The binder covered a patch of strands and loops on its target, with helices along one edge, where charged side chains mingled with aromatic ones. That target was protease synthase and sporulation negative regulatory protein PAI 1 from Bacillota, possibly a single domain of it, and the binder was a 63-residue miniprotein. Every structure here was predicted, and every verdict on binding came from scoring those modelled interfaces, not from measurement.

Target sequence: MDKVNIRECKYEDLIKVEKLQRKWANEDITYGFVPAKLSYLESKLGKYFLVAELDNNIIGFVYGTIHEAKNMSIIPNGQFYIEIDDIYILAESRKKGLGSILLDKILEVAKENGIEKSLVYSATKDMDNVIDFYKKHNYKTWYIQMFKD

Starting binder: MEEIIAELKKQDDLDIKDELARDLFADNGYQIFGVRQMVDADNGDPYLRVLVAKDGRVYFIRL

Co-folded model of the target and the binder:
């Protein structure tokens, strides 16, 4: 943990982030997840695209997007929020608090810019654990869609 | 709804289309549940998945 560096993703890191997204897809832990094209990842570069780095290896990432709320039942119109678009930690690096550190950091950056509200979407196949993770960070459930085979 | 979708399809920039979708659906009385930038599994092209509701009806729209 004290060796891990959380920093803005750089253009030079995008190949490594794309490799992590391929590992994410291969784990098959999220319904419908497809690795993004490099051009899409490049378009997300900025202060809301962070990587977790250990010994010059990228072991996790998070990126989000700032939106203005418009006719949403849980955020007053005109208020800004950050939506966490994707967050991922390498499987062998999980359960060490890195996901919380990445989430805390991106929310801190948003707060430094006057944005304290946040949303997240998940299509995880492990919903109980993902819900527990976000509830520990004071997220509340807004709506849920369930399916039956 | 058709007019909103037709206007959105004129926009090629995904980030601009995202913001415009939120504006147009909200201005026309839809509650916004989500606009998410997605990647098509078959061709790798970006698209928007839009989830909105109005008058007790839920709409899933791909743009």
């Amino acid at each position: 943990m004290d060796k891990v560096n959380i920093r803005e993703c750089k253009y030079e890191d995008l190949i490594k982030v794309e490799k992590l997204q391929r590992k994410w897809a291969n784990e098959d832990i999220t319904y419908g997840f497809v690795p993004a094209k490099l051009s899409y990842l490049e378009s997300k570069l900025g202060k809301y695209f962070l990587v977790a780095e250990l010994d010059n290896n990228i072991i996790g990432f998070v990126y989000g997007t700032i939106h203005e709320a418009k006719n949403m039942s849980i955020i007053p119109n005109g208020q800004f929020y950050i939506e966490i678009d994707d967050i991922y930690i390498l499987a062998e690096s999980r359960k060490k608090g890195l996901g919380s550190i990445l989430l805390d950091k991106i929310l801190e950056v948003a707060k430094e810019n006057g944005i304290e509200k946040s949303l997240v979407y998940s299509a995880t196949k492990d919903m109980d654990n993902v819900i527990d993770f976000y509830k520990k960070h004071n997220y509340k459930t807004w709506y849920i869609q369930m399916f039956k085979d | 709804m058709e007019e909103i979708i037709a206007e959105l399809k004129k926009q090629d920039d995904l980030d601009i289309k995202d913001e415009l979708a939120r504006d147009l659906f909200a201005d026309n009385g839809y509650q916004i549940f989500g606009v998410r930038q997605m990647v098509d599994a078959d061709n790798g092209d970006p698209y928007l998945r839009v989830l909105v509701a109005k008058d007790g009806r839920v709409y899933f729209i791909r743009l």

The binder met this surface mainly with its second helix and its strands. Each mutant was made from, and compared with, the best design so far, which at first was the starting binder.

## Mutant 1: position 37

Alanine in place of Gln37 was predicted to be tolerated, with no real gain or loss. From the binder's first strand, glutamine had rested against target Tyr40 and hydrogen-bonded to target Lys44. Alanine kept only the tyrosine contact, suggesting that the hydrogen bond contributed little. The change was not kept.

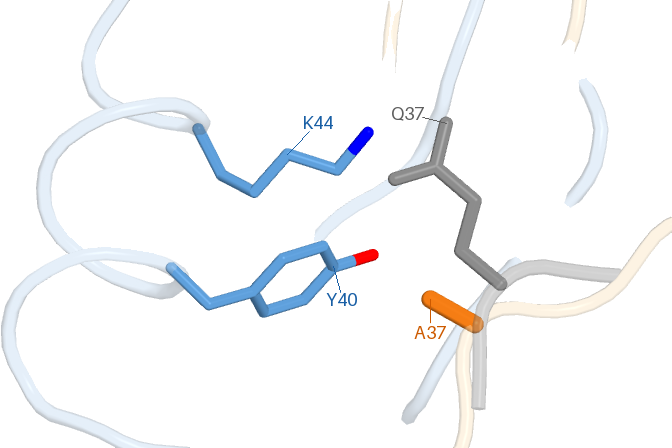
Alanine in place of Gln37 near target Tyr40 and Lys44, with the old side chain gray, the new one orange and target residues blue. Only one of the repeated predictions is pictured each time, with dashes for its possible hydrogen bonds; the discussion ignores those that don't recur across predictions.

## Mutant 2: position 39

Threonine in place of Val39 left predicted binding about the same. The two side chains are similar in shape, and both lay against target Val34. Binder Arg49 also gained contact with target Tyr121, to no evident benefit, and valine stayed.

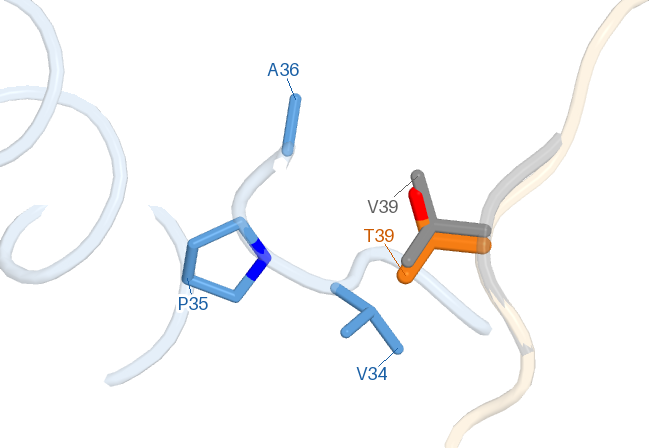
Threonine in place of Val39, with target Val34, Pro35 and Ala36.

## Mutant 3: positions 22 and 37

Alanine in place of Arg22, together with tyrosine in place of Gln37, was predicted to weaken binding, and the mutant could not be placed reliably. Arginine had reached from the binder's second helix to hydrogen-bond with target His67 and Tyr81 and form a salt bridge with Glu83. Alanine can do none of this, but the bulky tyrosine might also have interfered. Both changes were dropped.

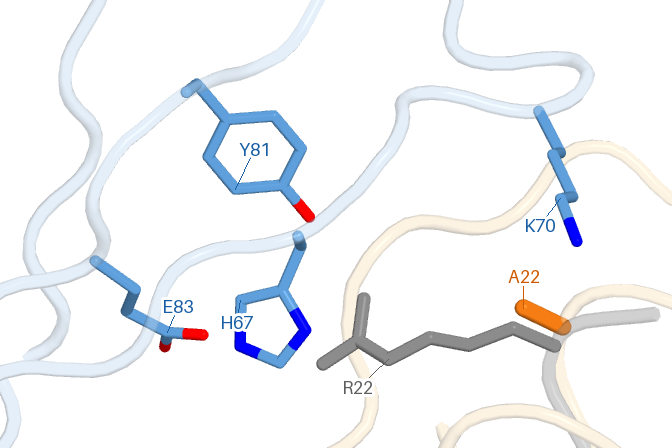
Alanine in place of binder Arg22, with target His67, Lys70, Tyr81 and Glu83.

## Mutant 4: position 19

With aspartate in place of Glu19, expected affinity was essentially unchanged. This helix residue had only grazed target Lys70, and the shorter acid made no consistent contact, so there was probably little to lose. Binder Arg49 again met target Tyr121. Glutamate was retained.

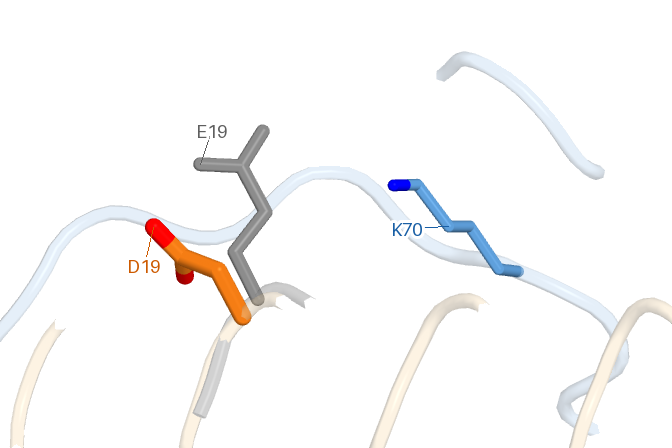
Aspartate in place of Glu19, with target Lys70.

## Mutant 5: position 33

Histidine in place of Phe33 was predicted to be damaging. Phenylalanine, on the first strand, had nestled against target Trp142 and Tyr143 while its backbone hydrogen-bonded to Tyr143. The mutant gave no trustworthy model of the complex and was discarded. Histidine's smaller, more polar ring was probably a poor partner for that aromatic surface.

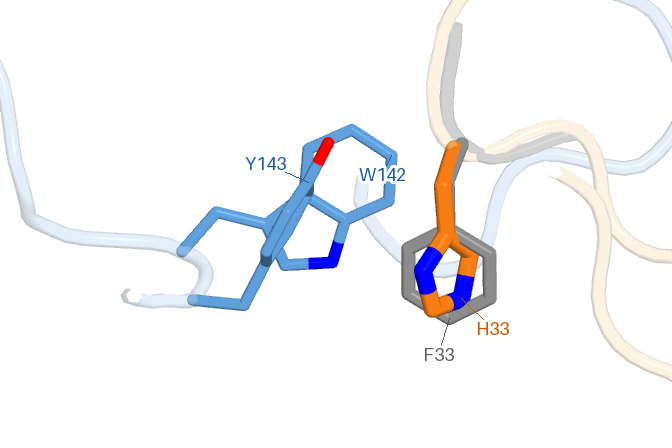
Histidine in place of Phe33, with target Trp142 and Tyr143.

## Mutant 6: positions 30 and 36

Phenylalanine in place of Tyr30 and glutamine in place of Arg36 were together predicted to be neutral, and neither was kept. The binder's loop residue 30 still hydrogen-bonded to target Asn71 through its backbone, which needs no side-chain hydroxyl. On the first strand, glutamine preserved arginine's contact with target Tyr121 but lost its salt bridge to Asp86 and hydrogen bond to the Asp85 backbone. Those polar links seemed dispensable, at least in this pairing.

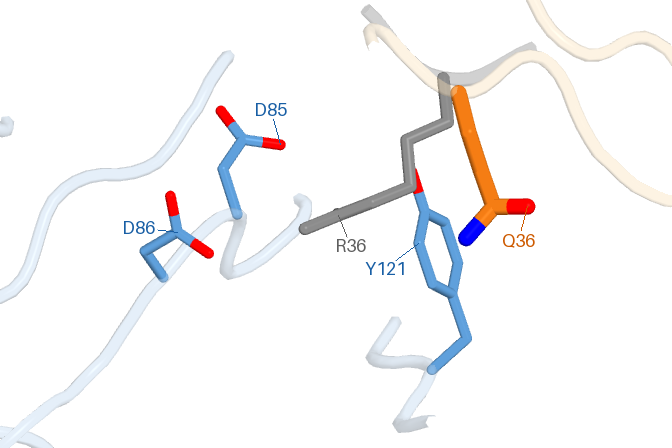
Glutamine in place of Arg36, with target Asp85, Asp86 and Tyr121.

## Mutant 7: position 44

Arginine in place of Gly44 was predicted to strengthen binding, and this mutant became the best design so far. Glycine, on the second strand, had offered only a backbone hydrogen bond to target Lys37. Arginine lay along Lys37, hydrogen-bonded to the backbone of target Pro35 and Ala36, and formed a salt bridge with target Glu18. Binder Pro46 also settled against target Tyr40. These gains apparently outweighed any repulsion from the target's nearby Arg22.

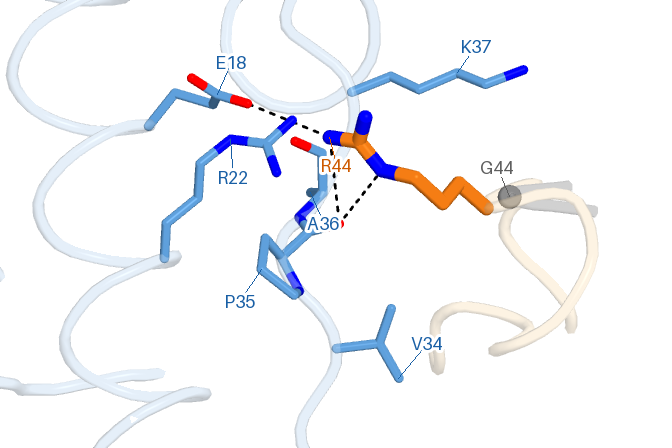
Arginine in place of Gly44, with target Glu18, Arg22, Val34, Pro35, Ala36 and Lys37.

## Mutant 8: position 44

Glutamate in place of the new Arg44 was expected to reduce affinity sharply. It merely brushed target Lys37, plausibly because an acid can neither pair with target Glu18 nor donate hydrogen bonds to backbone carbonyls. Binder Leu14 and Gln37 also lost interactions with target Tyr40, and binder Asp15 its salt bridge to target Lys44. A new hydrogen bond from binder Gln31 to the target's Ser73 backbone did not compensate, and arginine stayed.

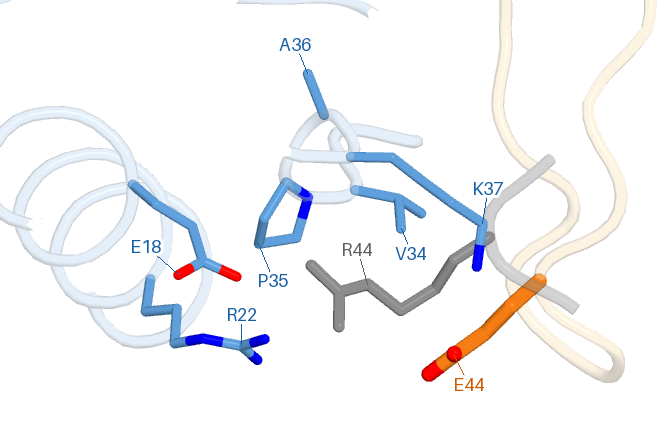
Glutamate in place of Arg44, with target Glu18, Arg22, Val34, Pro35, Ala36 and Lys37.

## Mutant 9: position 43

Histidine in place of Asn43 was far inferior by the score and was rejected. Asparagine, in a binder loop, had hydrogen-bonded to target Lys37 through its backbone, and the mutant had no dependable bound position. Asparagine suits tight turns, so histidine may have distorted the loop that presented binder Arg44.

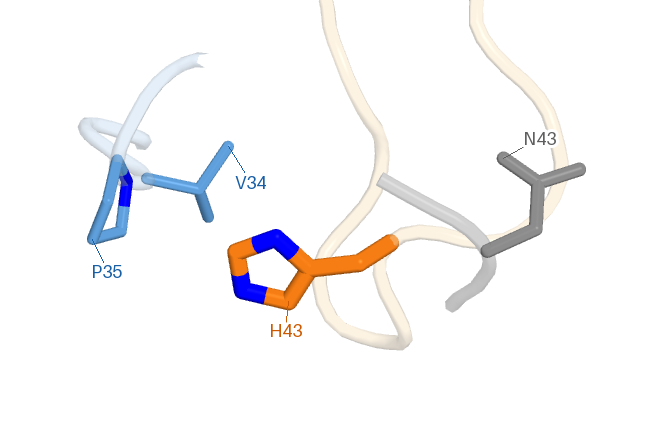
Histidine in place of Asn43, with target Val34 and Pro35.

## Mutant 10: positions 18 and 60

Combining proline in place of Asp18 with tryptophan in place of Phe60 was predicted to be highly damaging. The aspartate had been in marginal contact with target His67, while the phenylalanine, on the third strand, had leaned on target Gln145. No convincing complex emerged, and neither change was kept. Proline could have broken the second helix, or tryptophan could have been too large.

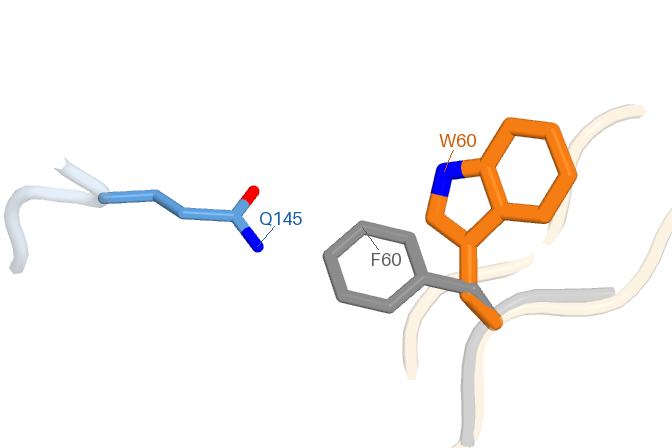
Tryptophan in place of Phe60, with target Gln145.

## Mutant 11: position 18

Serine in place of Asp18 was predicted to weaken binding greatly. The faint contact with target His67 disappeared, as did links from binder Leu14 to target Tyr40 and from binder Gln37 to target Tyr40 and Lys44, although binder Gln31 gained a hydrogen bond to the target's Ser73 backbone. Aspartate's own slight contact hardly explained so large an effect, but it may have steadied the helix. It was retained.

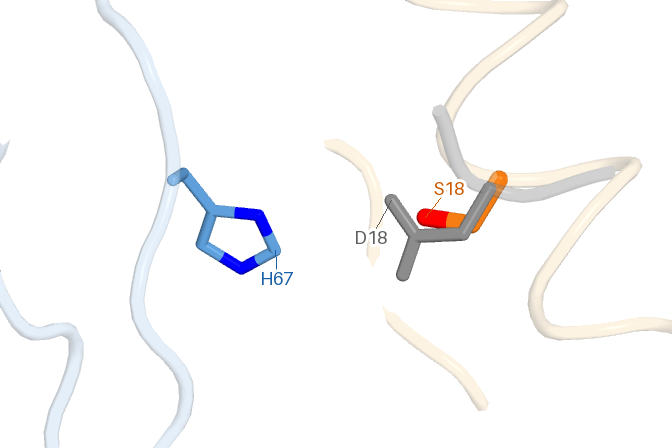
Serine in place of Asp18, with target His67.

## Mutant 12: position 14

Isoleucine in place of Leu14, in the second helix, was superior by the score and gave a new best design so far. The contacts did not explain why. Leucine had pressed against target Tyr40, whereas isoleucine only skimmed it, and binder Asp23 no longer rested against target Lys70.

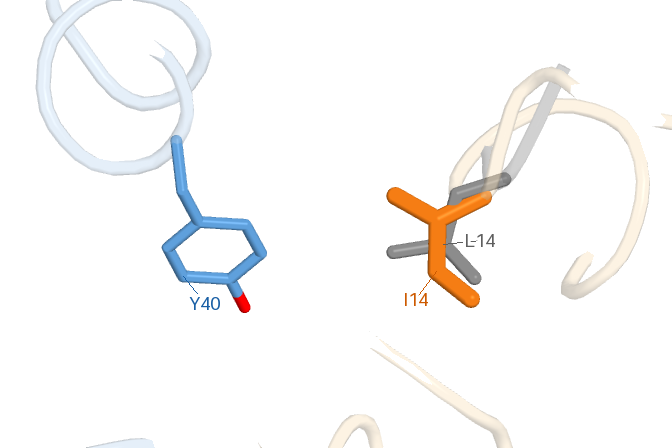
Isoleucine in place of Leu14, with target Tyr40.

## Mutant 13: position 35

A large drop in affinity was expected with tyrosine in place of Val35. Both side chains, on the first strand, made only glancing contact with target Glu83. However, binder Arg22 lost its salt bridge to that glutamate, while binder Ile32 gained contact with target Asn71 and Met72. The large ring may have displaced its neighbours, and valine stayed.

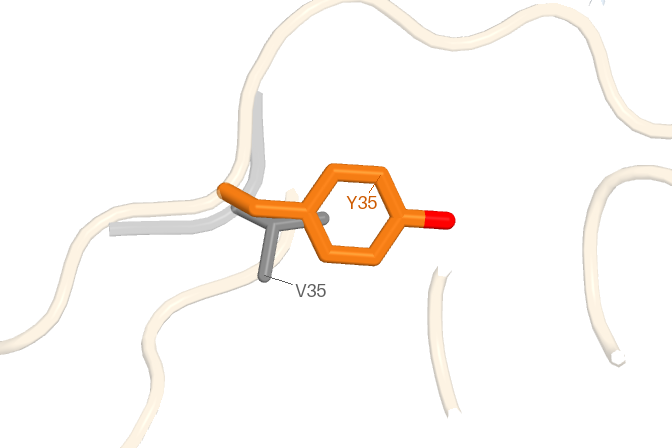
Tyrosine in place of Val35, with no target residue close enough to be drawn.

## Mutant 14: positions 32 and 51

Threonine in place of Ile32, paired with phenylalanine in place of Leu51, was predicted to be severely damaging. Ile32 had joined the first strand to target Asn71 by a backbone-to-backbone hydrogen bond, and Leu51, on the second strand, had touched target Tyr143. The mutant's placement was too uncertain to show which change was responsible, and both were set aside.

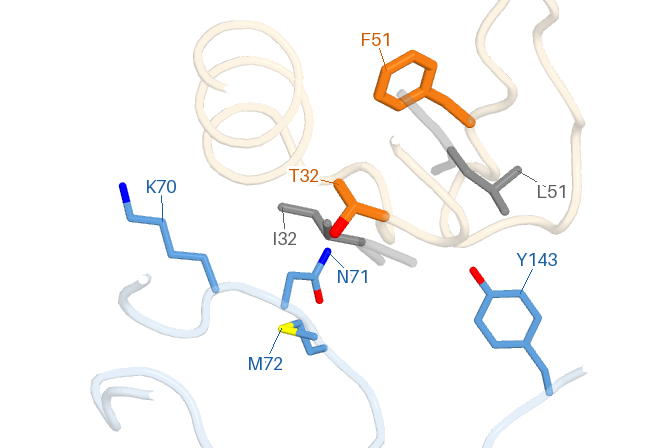
Threonine in place of Ile32 and phenylalanine in place of Leu51, with target Lys70, Asn71, Met72 and Tyr143.

## Mutant 15: position 34

Alanine in place of Gly34 was predicted to be tolerated but no better. Either residue on this strand only just reached target Tyr143, so the added methyl group apparently found room without doing useful work. Glycine remained.

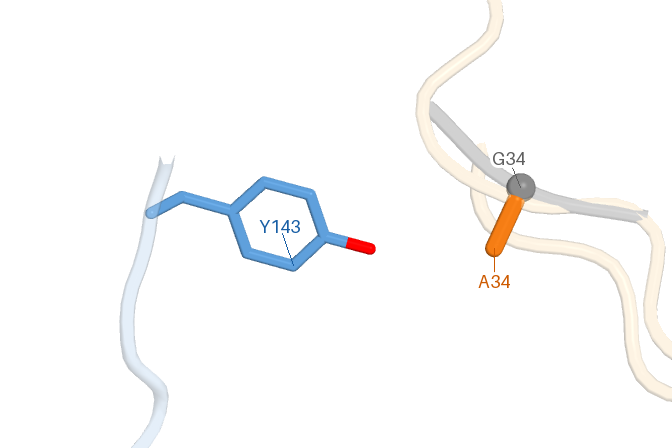
Alanine in place of Gly34, with target Tyr143.

## Mutant 16: positions 39 and 51

Methionine in place of Val39, along with phenylalanine in place of Leu51, was expected to enhance affinity, and both entered the best design so far. The longer, flexible methionine kept valine's contacts with target Val34 and Ala36 and extended to Tyr40. Phenylalanine met target Tyr143 as leucine had, now with an aromatic ring. Neither change could be credited alone, though phenylalanine's presence here cast suspicion on the threonine in mutant 14.

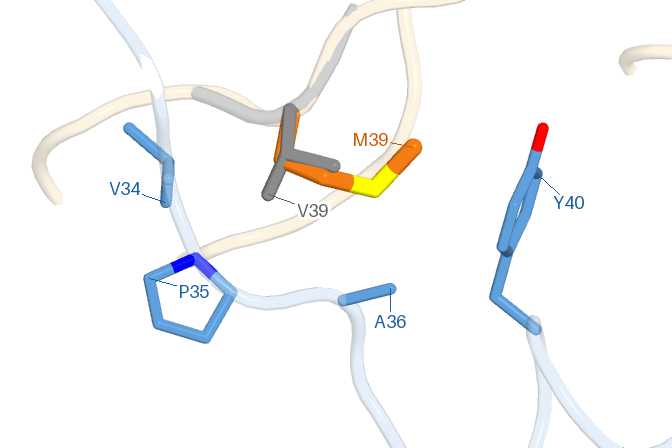
Methionine in place of Val39, with target Val34, Pro35, Ala36 and Tyr40.

## Mutant 17: position 44

Threonine in place of Arg44 was inferior by the score. Short and uncharged, it scarcely reached target Lys37 and lost arginine's links to target Glu18, Pro35 and Ala36. Binder Asn43 and Asp45 also let go of Lys37, suggesting that arginine had helped anchor this whole stretch. Arginine was kept.

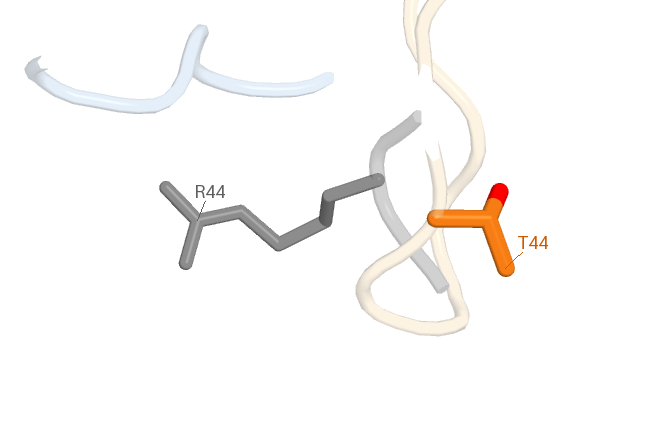
Threonine in place of Arg44, with the old binder laid onto the new pose and no target residue close enough to be drawn.

## What the predictions favored

The best design overall was mutant 16, which carried Ile14, Met39, Arg44 and Phe51. It had a confidently modelled interface and was predicted to bind far better than the starting binder.

Final binder: MEEIIAELKKQDDIDIKDELARDLFADNGYQIFGVRQMMDADNRDPYLRVFVAKDGRVYFIRL

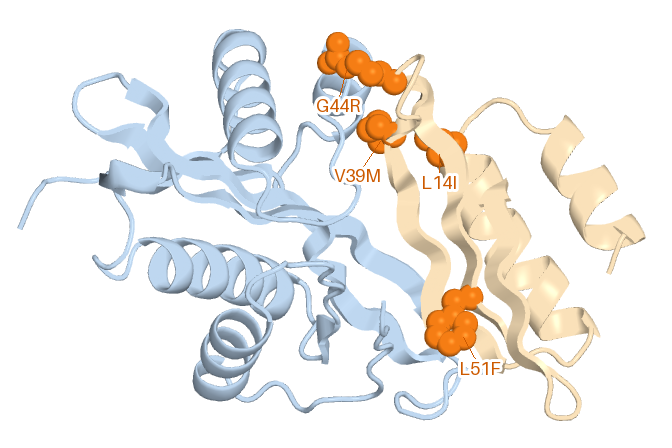
The whole final complex, with the target pale blue, the binder pale orange and side chains that differ from the start as orange spheres.

The predictions favored a long, positive hydrogen-bond donor at binder position 44, reaching target Glu18 and the backbone of Pro35 and Ala36. They also favored a nonpolar aromatic ring at binder position 33, against target Trp142 and Tyr143. Methionine at 39 and phenylalanine at 51 were supported as a pair, and isoleucine at 14 for unclear reasons.

Binder Arg22 carried the polar network with target His67, Tyr81 and Glu83, and Ile32 the backbone link to target Asn71, though neither was changed alone. Binder Asp15, Asp23 and Asp45 paired with target Lys44, Lys70 and Lys37, respectively, but went untested. Binder positions 19, 30, 34, 36 and 37 accepted modest changes without predicted benefit.

The choices to avoid in the binder were an acidic or short side chain at 44, histidine at 33 or 43, tyrosine at 35 and the loss of aspartate at 18. Those at 18 and 35 mattered in the models even though the residues hardly met the target.